User: Which surface of the target does this nanobody cover? The target is a pterin-binding domain-containing protein from Halobacteria, possibly just one domain of it.

Target sequence: MTRDELANASDLLESAAETTSGDAADRLTEIASQIERLATADRGPDHGRLARWQNALGEVKADVDEATGETIEEALDAIVAYRSTVDGV

Starting nanobody: EVQLVESGGGLVQPGRSLTLSCAASGFTFSRSVLGWYRQAPGKQRELVAAIIGTHISYADSVKGRFTISRDNAKNSIYLQMNSLRPEDTALYYCARIEYLGDGGILAVWGQGTQVTVSS

Backbone model:
Amino acid sequence: MTRDELANASDLLESAAETTSGDAADRLTEIASQIERLATADRGPDHGRLARWQNALGEVKADVDEATGETIEEALDAIVAYRSTVDGV
Amino acid sequence: EVQLVESGGGLVQPGRSLTLSCAASGFTFSRSVLGWYRQAPGKQRELVAAIIGTHISYADSVKGRFTISRDNAKNSIYLQMNSLRPEDTALYYCARIEYLGDGGILAVWGQGTQVTVSS
């Protein structure tokens, strides 16, 4: 099964990585790959995994320009939208 | 102090429509999720619909029948419920959810509004 909001977040982060460079681009690409893998896995990410992605992306957002940061923020919103479907609320 | 006040519940026949409203007051964080949850007797509270920014999530059981919307000027969210079924019978809660960095979740709930779908 495909988890649409996670796939959306991965696509957005790949786009963000294309608009920045260095360590930020590397981190964005790595996180996007992790998200893409779990978007189609048998079991999706739990709240802990999702929180770690949110934390890491918040750190990257602080180090990039405004346009790249807006793309990261849209990916963060997609992750939270997915997180709203995860049990434990 | 965050407060959430639901309204619009009632008794309706199957196939009919109902609109729920939730007025929110107090402060909100930019990454807070607003949403509707429901709880039928003997069941766990479950997501119905949630909104953050332009992103919307629906439970599979309500997709195509329910629509969540937000009016920022009125600090309110709404749930348009069409094609109601007896299994939609539940206490419907408005909620504000904060997803925490340690994996925790903080929720503020309203008192709920009862929706009963029966012939």

Expert: It covers a mostly helical surface running from target Glu73 to the terminal Val89, with nearby Glu5, His47 and Asn55. The nanobody's CDR1 and CDR2 loops meet the acidic stretch around target Asp77, while CDR3 and framework residues gather around target Arg83 and Val89. All structures and outcomes here are computed predictions, so experiments might show something different. Numbering is sequential along each chain, without an antibody scheme.

User: Call the best design at any point the parent. Does changing the nanobody's tyrosine 99 to isoleucine bring stronger predicted binding than the parent's?

Expert: No, predicted binding weakens. Tyr99, in CDR3, rests against target His47, Val80, Arg83, Ser84 and Val89. The isoleucine candidate cannot be placed reliably, so the loss of that broad coverage is only a possible cause.

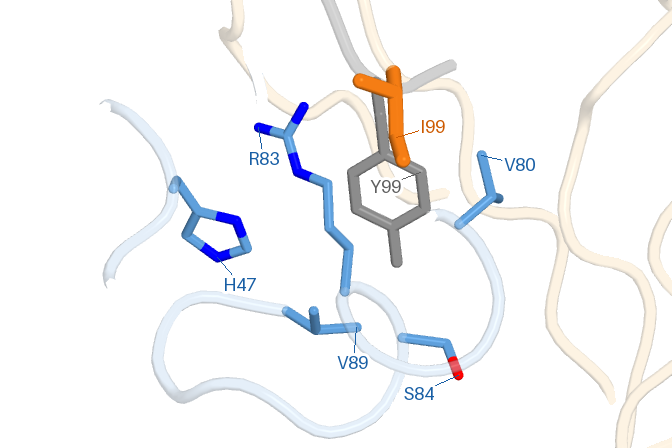
Tyrosine 99 to isoleucine, with the old side chain gray, the new one orange, and target residues including Val80 and Arg83 blue. In every panel, a dashed line is a polar contact in that particular model; only those that persist from model to model count as bonds in the text.

User: With a substitution of arginine 31 to asparagine, is the nanobody expected to hold on more firmly?

Expert: No, less firmly, by prediction. Arg31, in CDR1, forms salt bridges with target Glu73 and Asp77 and touches Leu76. The candidate's pose is uncertain, but a short, neutral amide cannot supply that charge pairing.

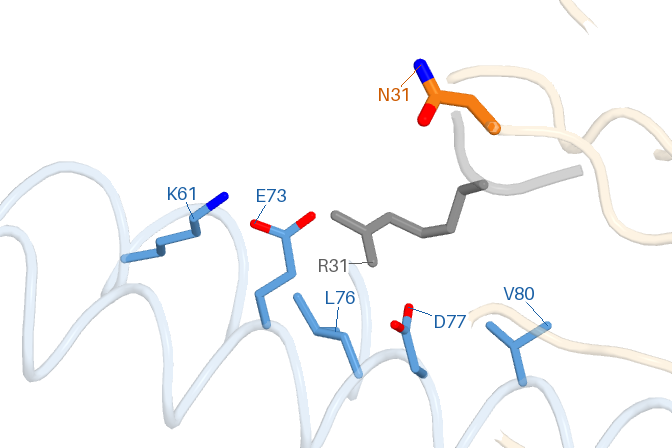
Arginine 31 to asparagine, overlaid on the parent's pose near target Glu73, Leu76 and Asp77.

User: Is the tyrosine 99 to glutamine candidate a poorer predicted binder than the parent?

Expert: Yes, it is predicted to be poorer. No dependable structure emerges, though a flexible polar amide plausibly suits target Val80 and Val89 less than the ring does.

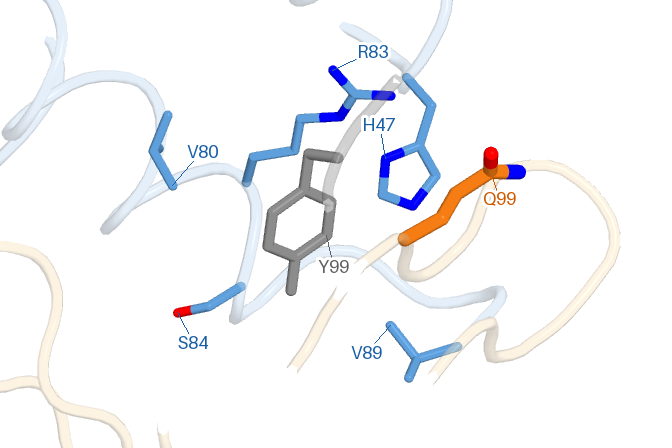
Tyrosine 99 to glutamine, overlaid on the parent's pose near target Val80, Arg83 and Val89.

User: Does leucine 100 to phenylalanine outperform the parent in modelled binding?

Expert: No, it underperforms in the model. Leu100, in CDR3, hydrogen-bonds to target Arg83 through its backbone, which phenylalanine could also do. With the new pose unresolved, the contacts don't explain the loss.

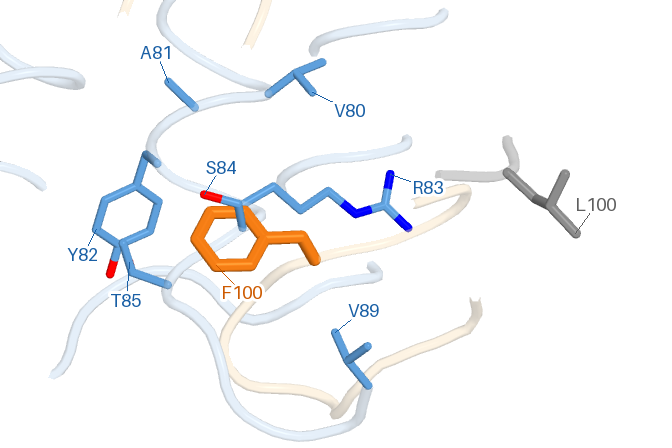
Leucine 100 to phenylalanine, overlaid on the parent's pose near target Arg83 and Ser84.

User: Does tyrosine 99 to asparagine strengthen predicted binding?

Expert: No, predicted binding weakens, and the starting design remains the parent. Asparagine may be too short and polar to replace the ring against target Val80 and Arg83, though there is no trustworthy pose to confirm this.

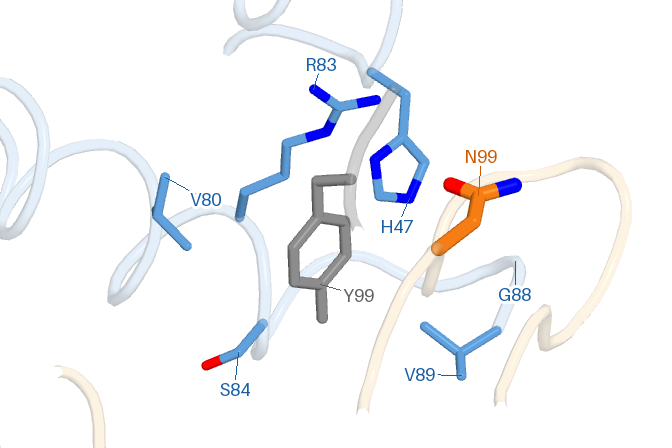
Tyrosine 99 to asparagine, overlaid on the parent's pose near target His47, Val80 and Arg83.

User: Would valine 33 to leucine give a firmer modelled hold?

Expert: Yes, the modelled hold is firmer, and this candidate becomes the parent. Val33, in CDR1, only grazes target Val80, whereas leucine settles against both Val80 and Ser84, suggesting that its extra reach fills a gap.

The nanobody's Tyr99 also trades packing against target His47 and Ser84 for hydrogen bonds to the backbone of Arg83 and Ser84. Nanobody Leu100 loses its backbone bond to target Arg83.

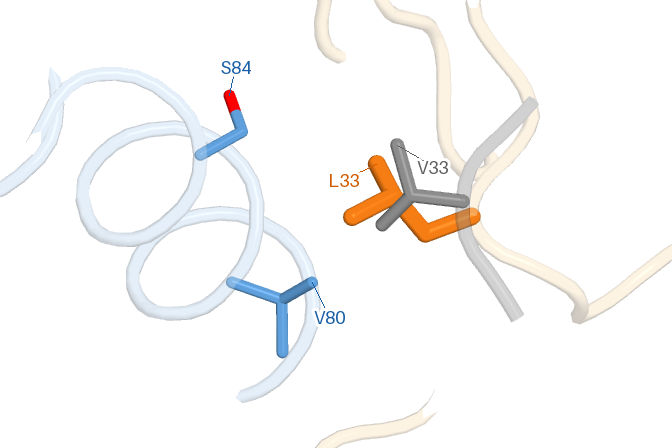
Valine 33 to leucine, beside target Val80 and Ser84.

User: Is serine 57 to asparagine expected to make a poorer binder than this new parent?

Expert: Yes, a poorer one is expected. This CDR2 position keeps its hydrogen bond to target Ser84 and adds one to the backbone of Ala81. However, despite some new CDR3 packing, nanobody Leu33 loses contact with target Val80, and framework Leu47 with target Thr85. The larger residue may gain its bond at the expense of the surrounding fit.

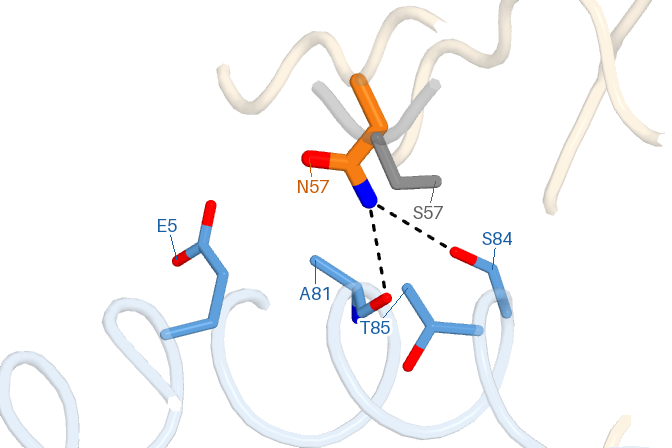
Serine 57 to asparagine, beside target Ala81, Ser84 and Thr85.

User: Does arginine 31 to phenylalanine outperform the parent in predicted binding?

Expert: No, it is predicted to underperform by a wide margin. The parent's salt bridge to target Asp77 becomes impossible, and the candidate has no reliable placement. Together with the asparagine result, this suggests that the acidic patch favors a positive charge.

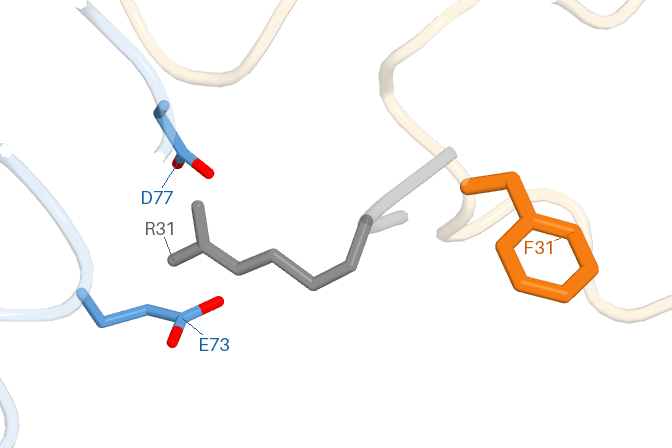
Arginine 31 to phenylalanine, overlaid on the parent's pose near target Glu73 and Asp77.

User: Does isoleucine 52 to arginine bring stronger computed binding?

Expert: No, computed binding weakens greatly. Ile52, in CDR2, lies against target Asp77, Val80 and Ala81. The new arrangement is uncertain, but a long, charged side chain probably fits this largely nonpolar spot badly, even with an aspartate nearby.

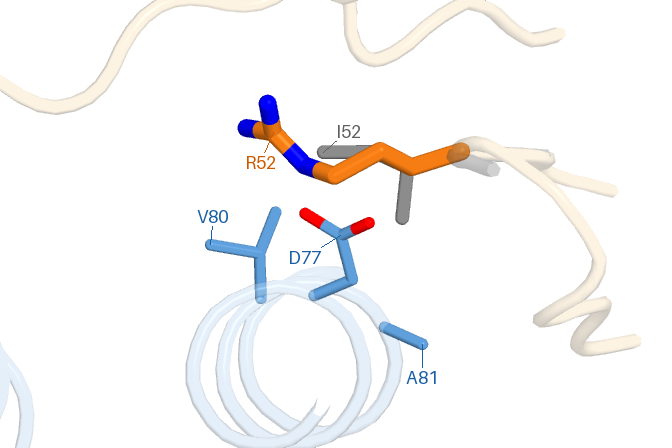
Isoleucine 52 to arginine, overlaid on the parent's pose near target Asp77, Val80 and Ala81.

User: With glycine 53 to asparagine, would the predicted grip be firmer?

Expert: No, it is predicted to be about as firm as before, so the parent stays. Gly53, in CDR2, scarcely reaches target Asp77, while asparagine hydrogen-bonds to it. That bond may only repay the cost of taking both groups away from water.

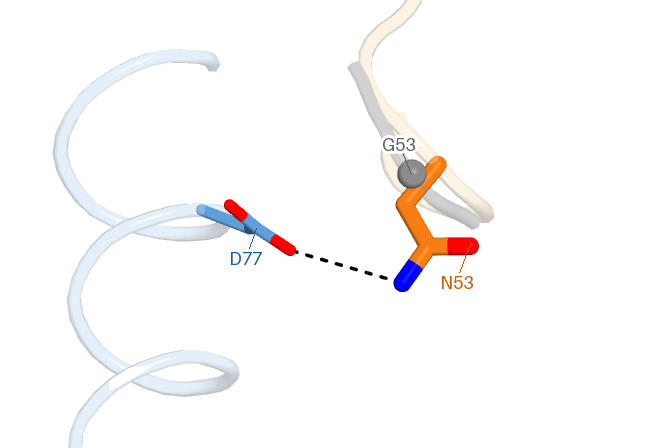
Glycine 53 to asparagine, beside target Asp77.

User: Is the tyrosine 99 to leucine candidate a poorer binder in the model?

Expert: No, it is modelled as equivalent, and the parent keeps tyrosine. Leucine still packs against target Val80 and Arg83 but lacks tyrosine's hydrogen bonds to the target backbone. Meanwhile, nanobody Ile97 reaches target Val89, and the backbones of nanobody Leu100 and Gly104 bond to target Arg83. Retained nonpolar packing and these additions may make up the difference.

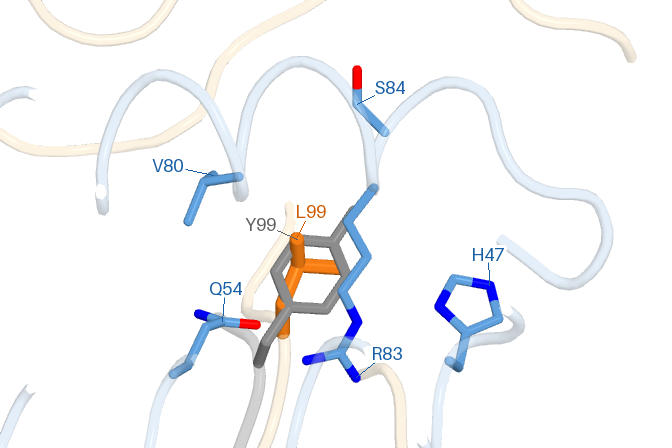
Tyrosine 99 to leucine, beside target Val80, Arg83 and Ser84.

User: Does isoleucine 105 to phenylalanine outperform the parent in computed binding?

Expert: Yes, it is computed to outperform, and it becomes the parent. Either residue at this CDR3 position rests on target Val89. With phenylalanine, however, nanobody Tyr99 regains packing against target Ser84, and the backbones of nanobody Leu100 and Gly104 bond to target Arg83. The ring may help seat the whole loop.

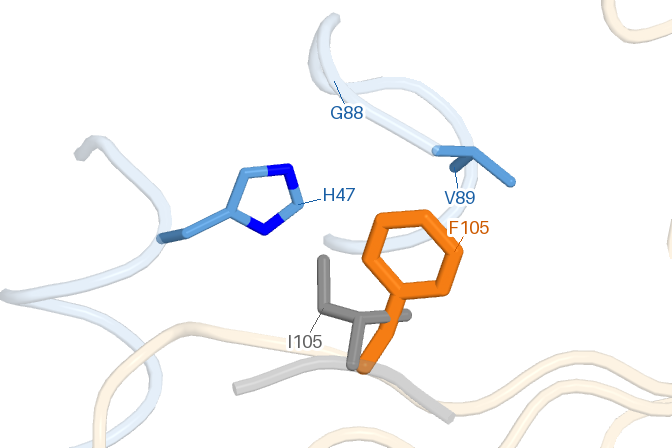
Isoleucine 105 to phenylalanine, beside target His47, Gly88 and Val89.

User: In this parent, does tyrosine 99 to isoleucine strengthen predicted binding?

Expert: No, predicted binding weakens here too. Isoleucine touches target Arg83 but gives up Val80 and Ser84. Although CDR2 gains hydrogen bonds, the CDR3 glycines lose their backbone bonds to target Asn55 and Arg83. Since leucine is tolerated in the previous parent, isoleucine's branching next to the backbone may be what disturbs the loop.

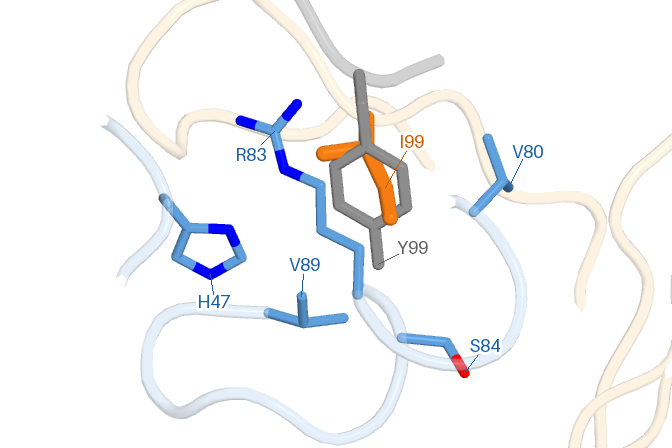
Tyrosine 99 to isoleucine, beside target Val80, Arg83 and Ser84.

User: Would glycine 103 to lysine make the modelled hold firmer?

Expert: No, the modelled hold is about the same, and glycine stays. Lysine only brushes target Arg83, where glycine makes a backbone hydrogen bond. Other contacts shuffle: nanobody Leu100 loses its bond to that arginine, while nanobody Gly101 switches to it from target Asn55, and nanobody Ile97 meets target Val89. The gains and losses appear to cancel.

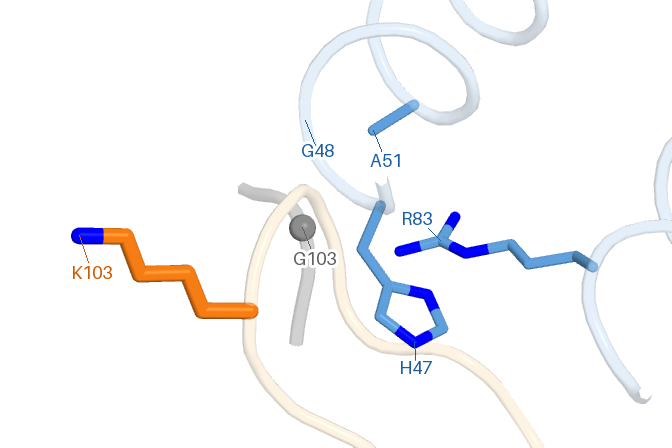
Glycine 103 to lysine, beside target His47, Ala51 and Arg83.

User: Is the leucine 33 to phenylalanine candidate a poorer predicted binder?

Expert: Yes, it is predicted to be far poorer. Leucine fits against target Val80 and Ser84, where a rigid ring may be too bulky. No credible pose is available to show a clash.

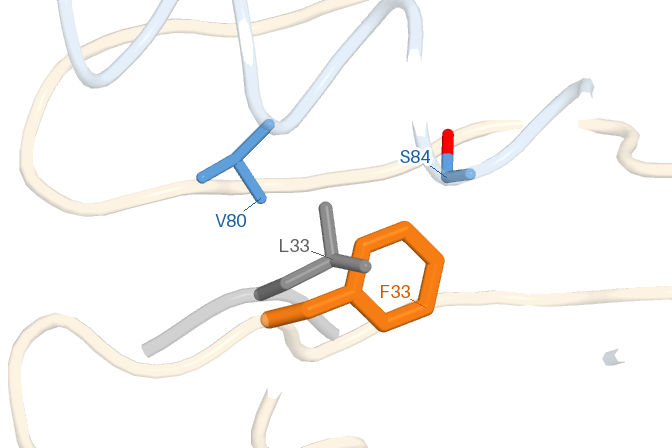
Leucine 33 to phenylalanine, beside target Val80 and Ser84.

User: Does phenylalanine 105 to arginine outperform the parent in modelled binding?

Expert: No, it underperforms in the model. Arginine exchanges packing against target Val89 for a salt bridge to Asp87. The nanobody shifts, its Arg31 losing packing against target Glu73 and its Ser57 losing the bond to target Ser84. The new charge pair apparently cannot offset that disruption.

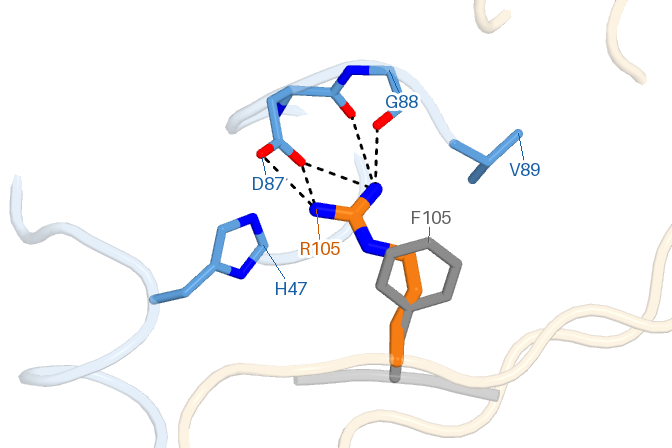
Phenylalanine 105 to arginine, beside target Asp87 and Val89.

User: Does changing leucine 33 to valine bring stronger predicted binding?

Expert: No, predicted binding weakens. Valine touches target Ser84 but loses the packing against Val80, and among other adjustments nanobody Tyr99 loses its bond to the target backbone. Leucine seems to offer a useful size between valine and phenylalanine.

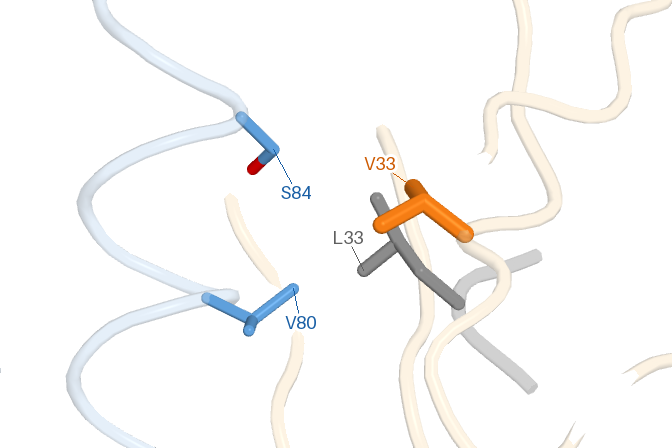
Leucine 33 to valine, beside target Val80 and Ser84.

User: With histidine 55 to alanine, is the nanobody expected to hold on more firmly?

Expert: Yes, a firmer hold is expected, and this candidate becomes the parent. His55, in CDR2, hydrogen-bonds to target Glu5, Asn8 and the backbone of Glu74, and packs against Glu5, Asp77 and Ala78. Alanine keeps only the Asp77 contact, and nanobody Ile52 also loses its packing against target Ala81.

These losses don't explain the improvement. Perhaps burying the polar histidine costs more than its bonds return.

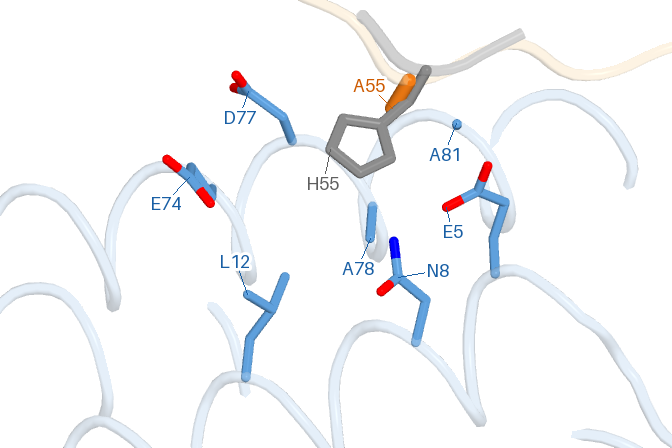
Histidine 55 to alanine, beside target Glu5, Asn8, Asp77 and Ala78.

User: Is the serine 57 to alanine candidate a poorer computed binder?

Expert: No, it is computed to be equivalent, and serine stays. Alanine keeps the contact with target Ala81 while dropping the hydrogen bond to Ser84. Given the asparagine result, small size seems to matter more here than that bond.

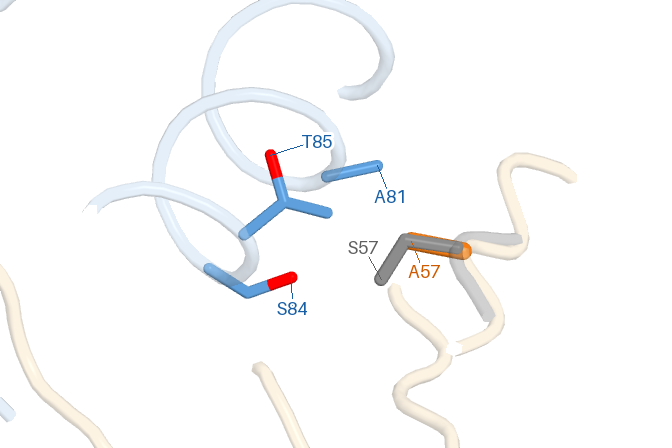
Serine 57 to alanine, beside target Ala81, Ser84 and Thr85.

User: Which design comes out best overall, and what does this target want from a binder?

Expert: The best design combines valine 33 to leucine, histidine 55 to alanine and isoleucine 105 to phenylalanine. It is predicted to bind far better than the starting nanobody, with moderate confidence in the modelled interface.

Final sequence: EVQLVESGGGLVQPGRSLTLSCAASGFTFSRSLLGWYRQAPGKQRELVAAIIGTAISYADSVKGRFTISRDNAKNSIYLQMNSLRPEDTALYYCARIEYLGDGGFLAVWGQGTQVTVSS

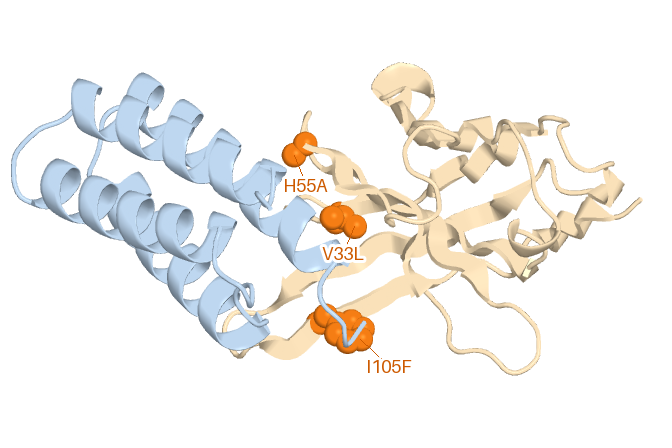
The final complex, with the target pale blue, the nanobody pale orange, and the side chains that differ from the start as orange spheres.

The predictions favor a positive charge facing target Glu73 and Asp77, supplied by nanobody Arg31, and well-fitted nonpolar side chains around target Val80. On the nanobody, that means leucine at 33, isoleucine at 52 and tyrosine at 99, where leucine also serves in an earlier parent.

At the target's tail, they favor the nanobody's aromatic Phe105 and framework Tyr37 and Trp109 against target Val89, with framework Leu47 against target Thr85. The CDR3 backbone supplies hydrogen bonds to target Arg83 and Asn55. Small residues suit nanobody positions 55 and 57: alanine at the first, and serine or alanine at the second.

The predictions disfavor neutral replacements at nanobody position 31, arginine at 52 or 105, phenylalanine at 33 or 100, and amides or isoleucine at 99. They also argue against adding a hydrogen bond or salt bridge at the cost of existing packing.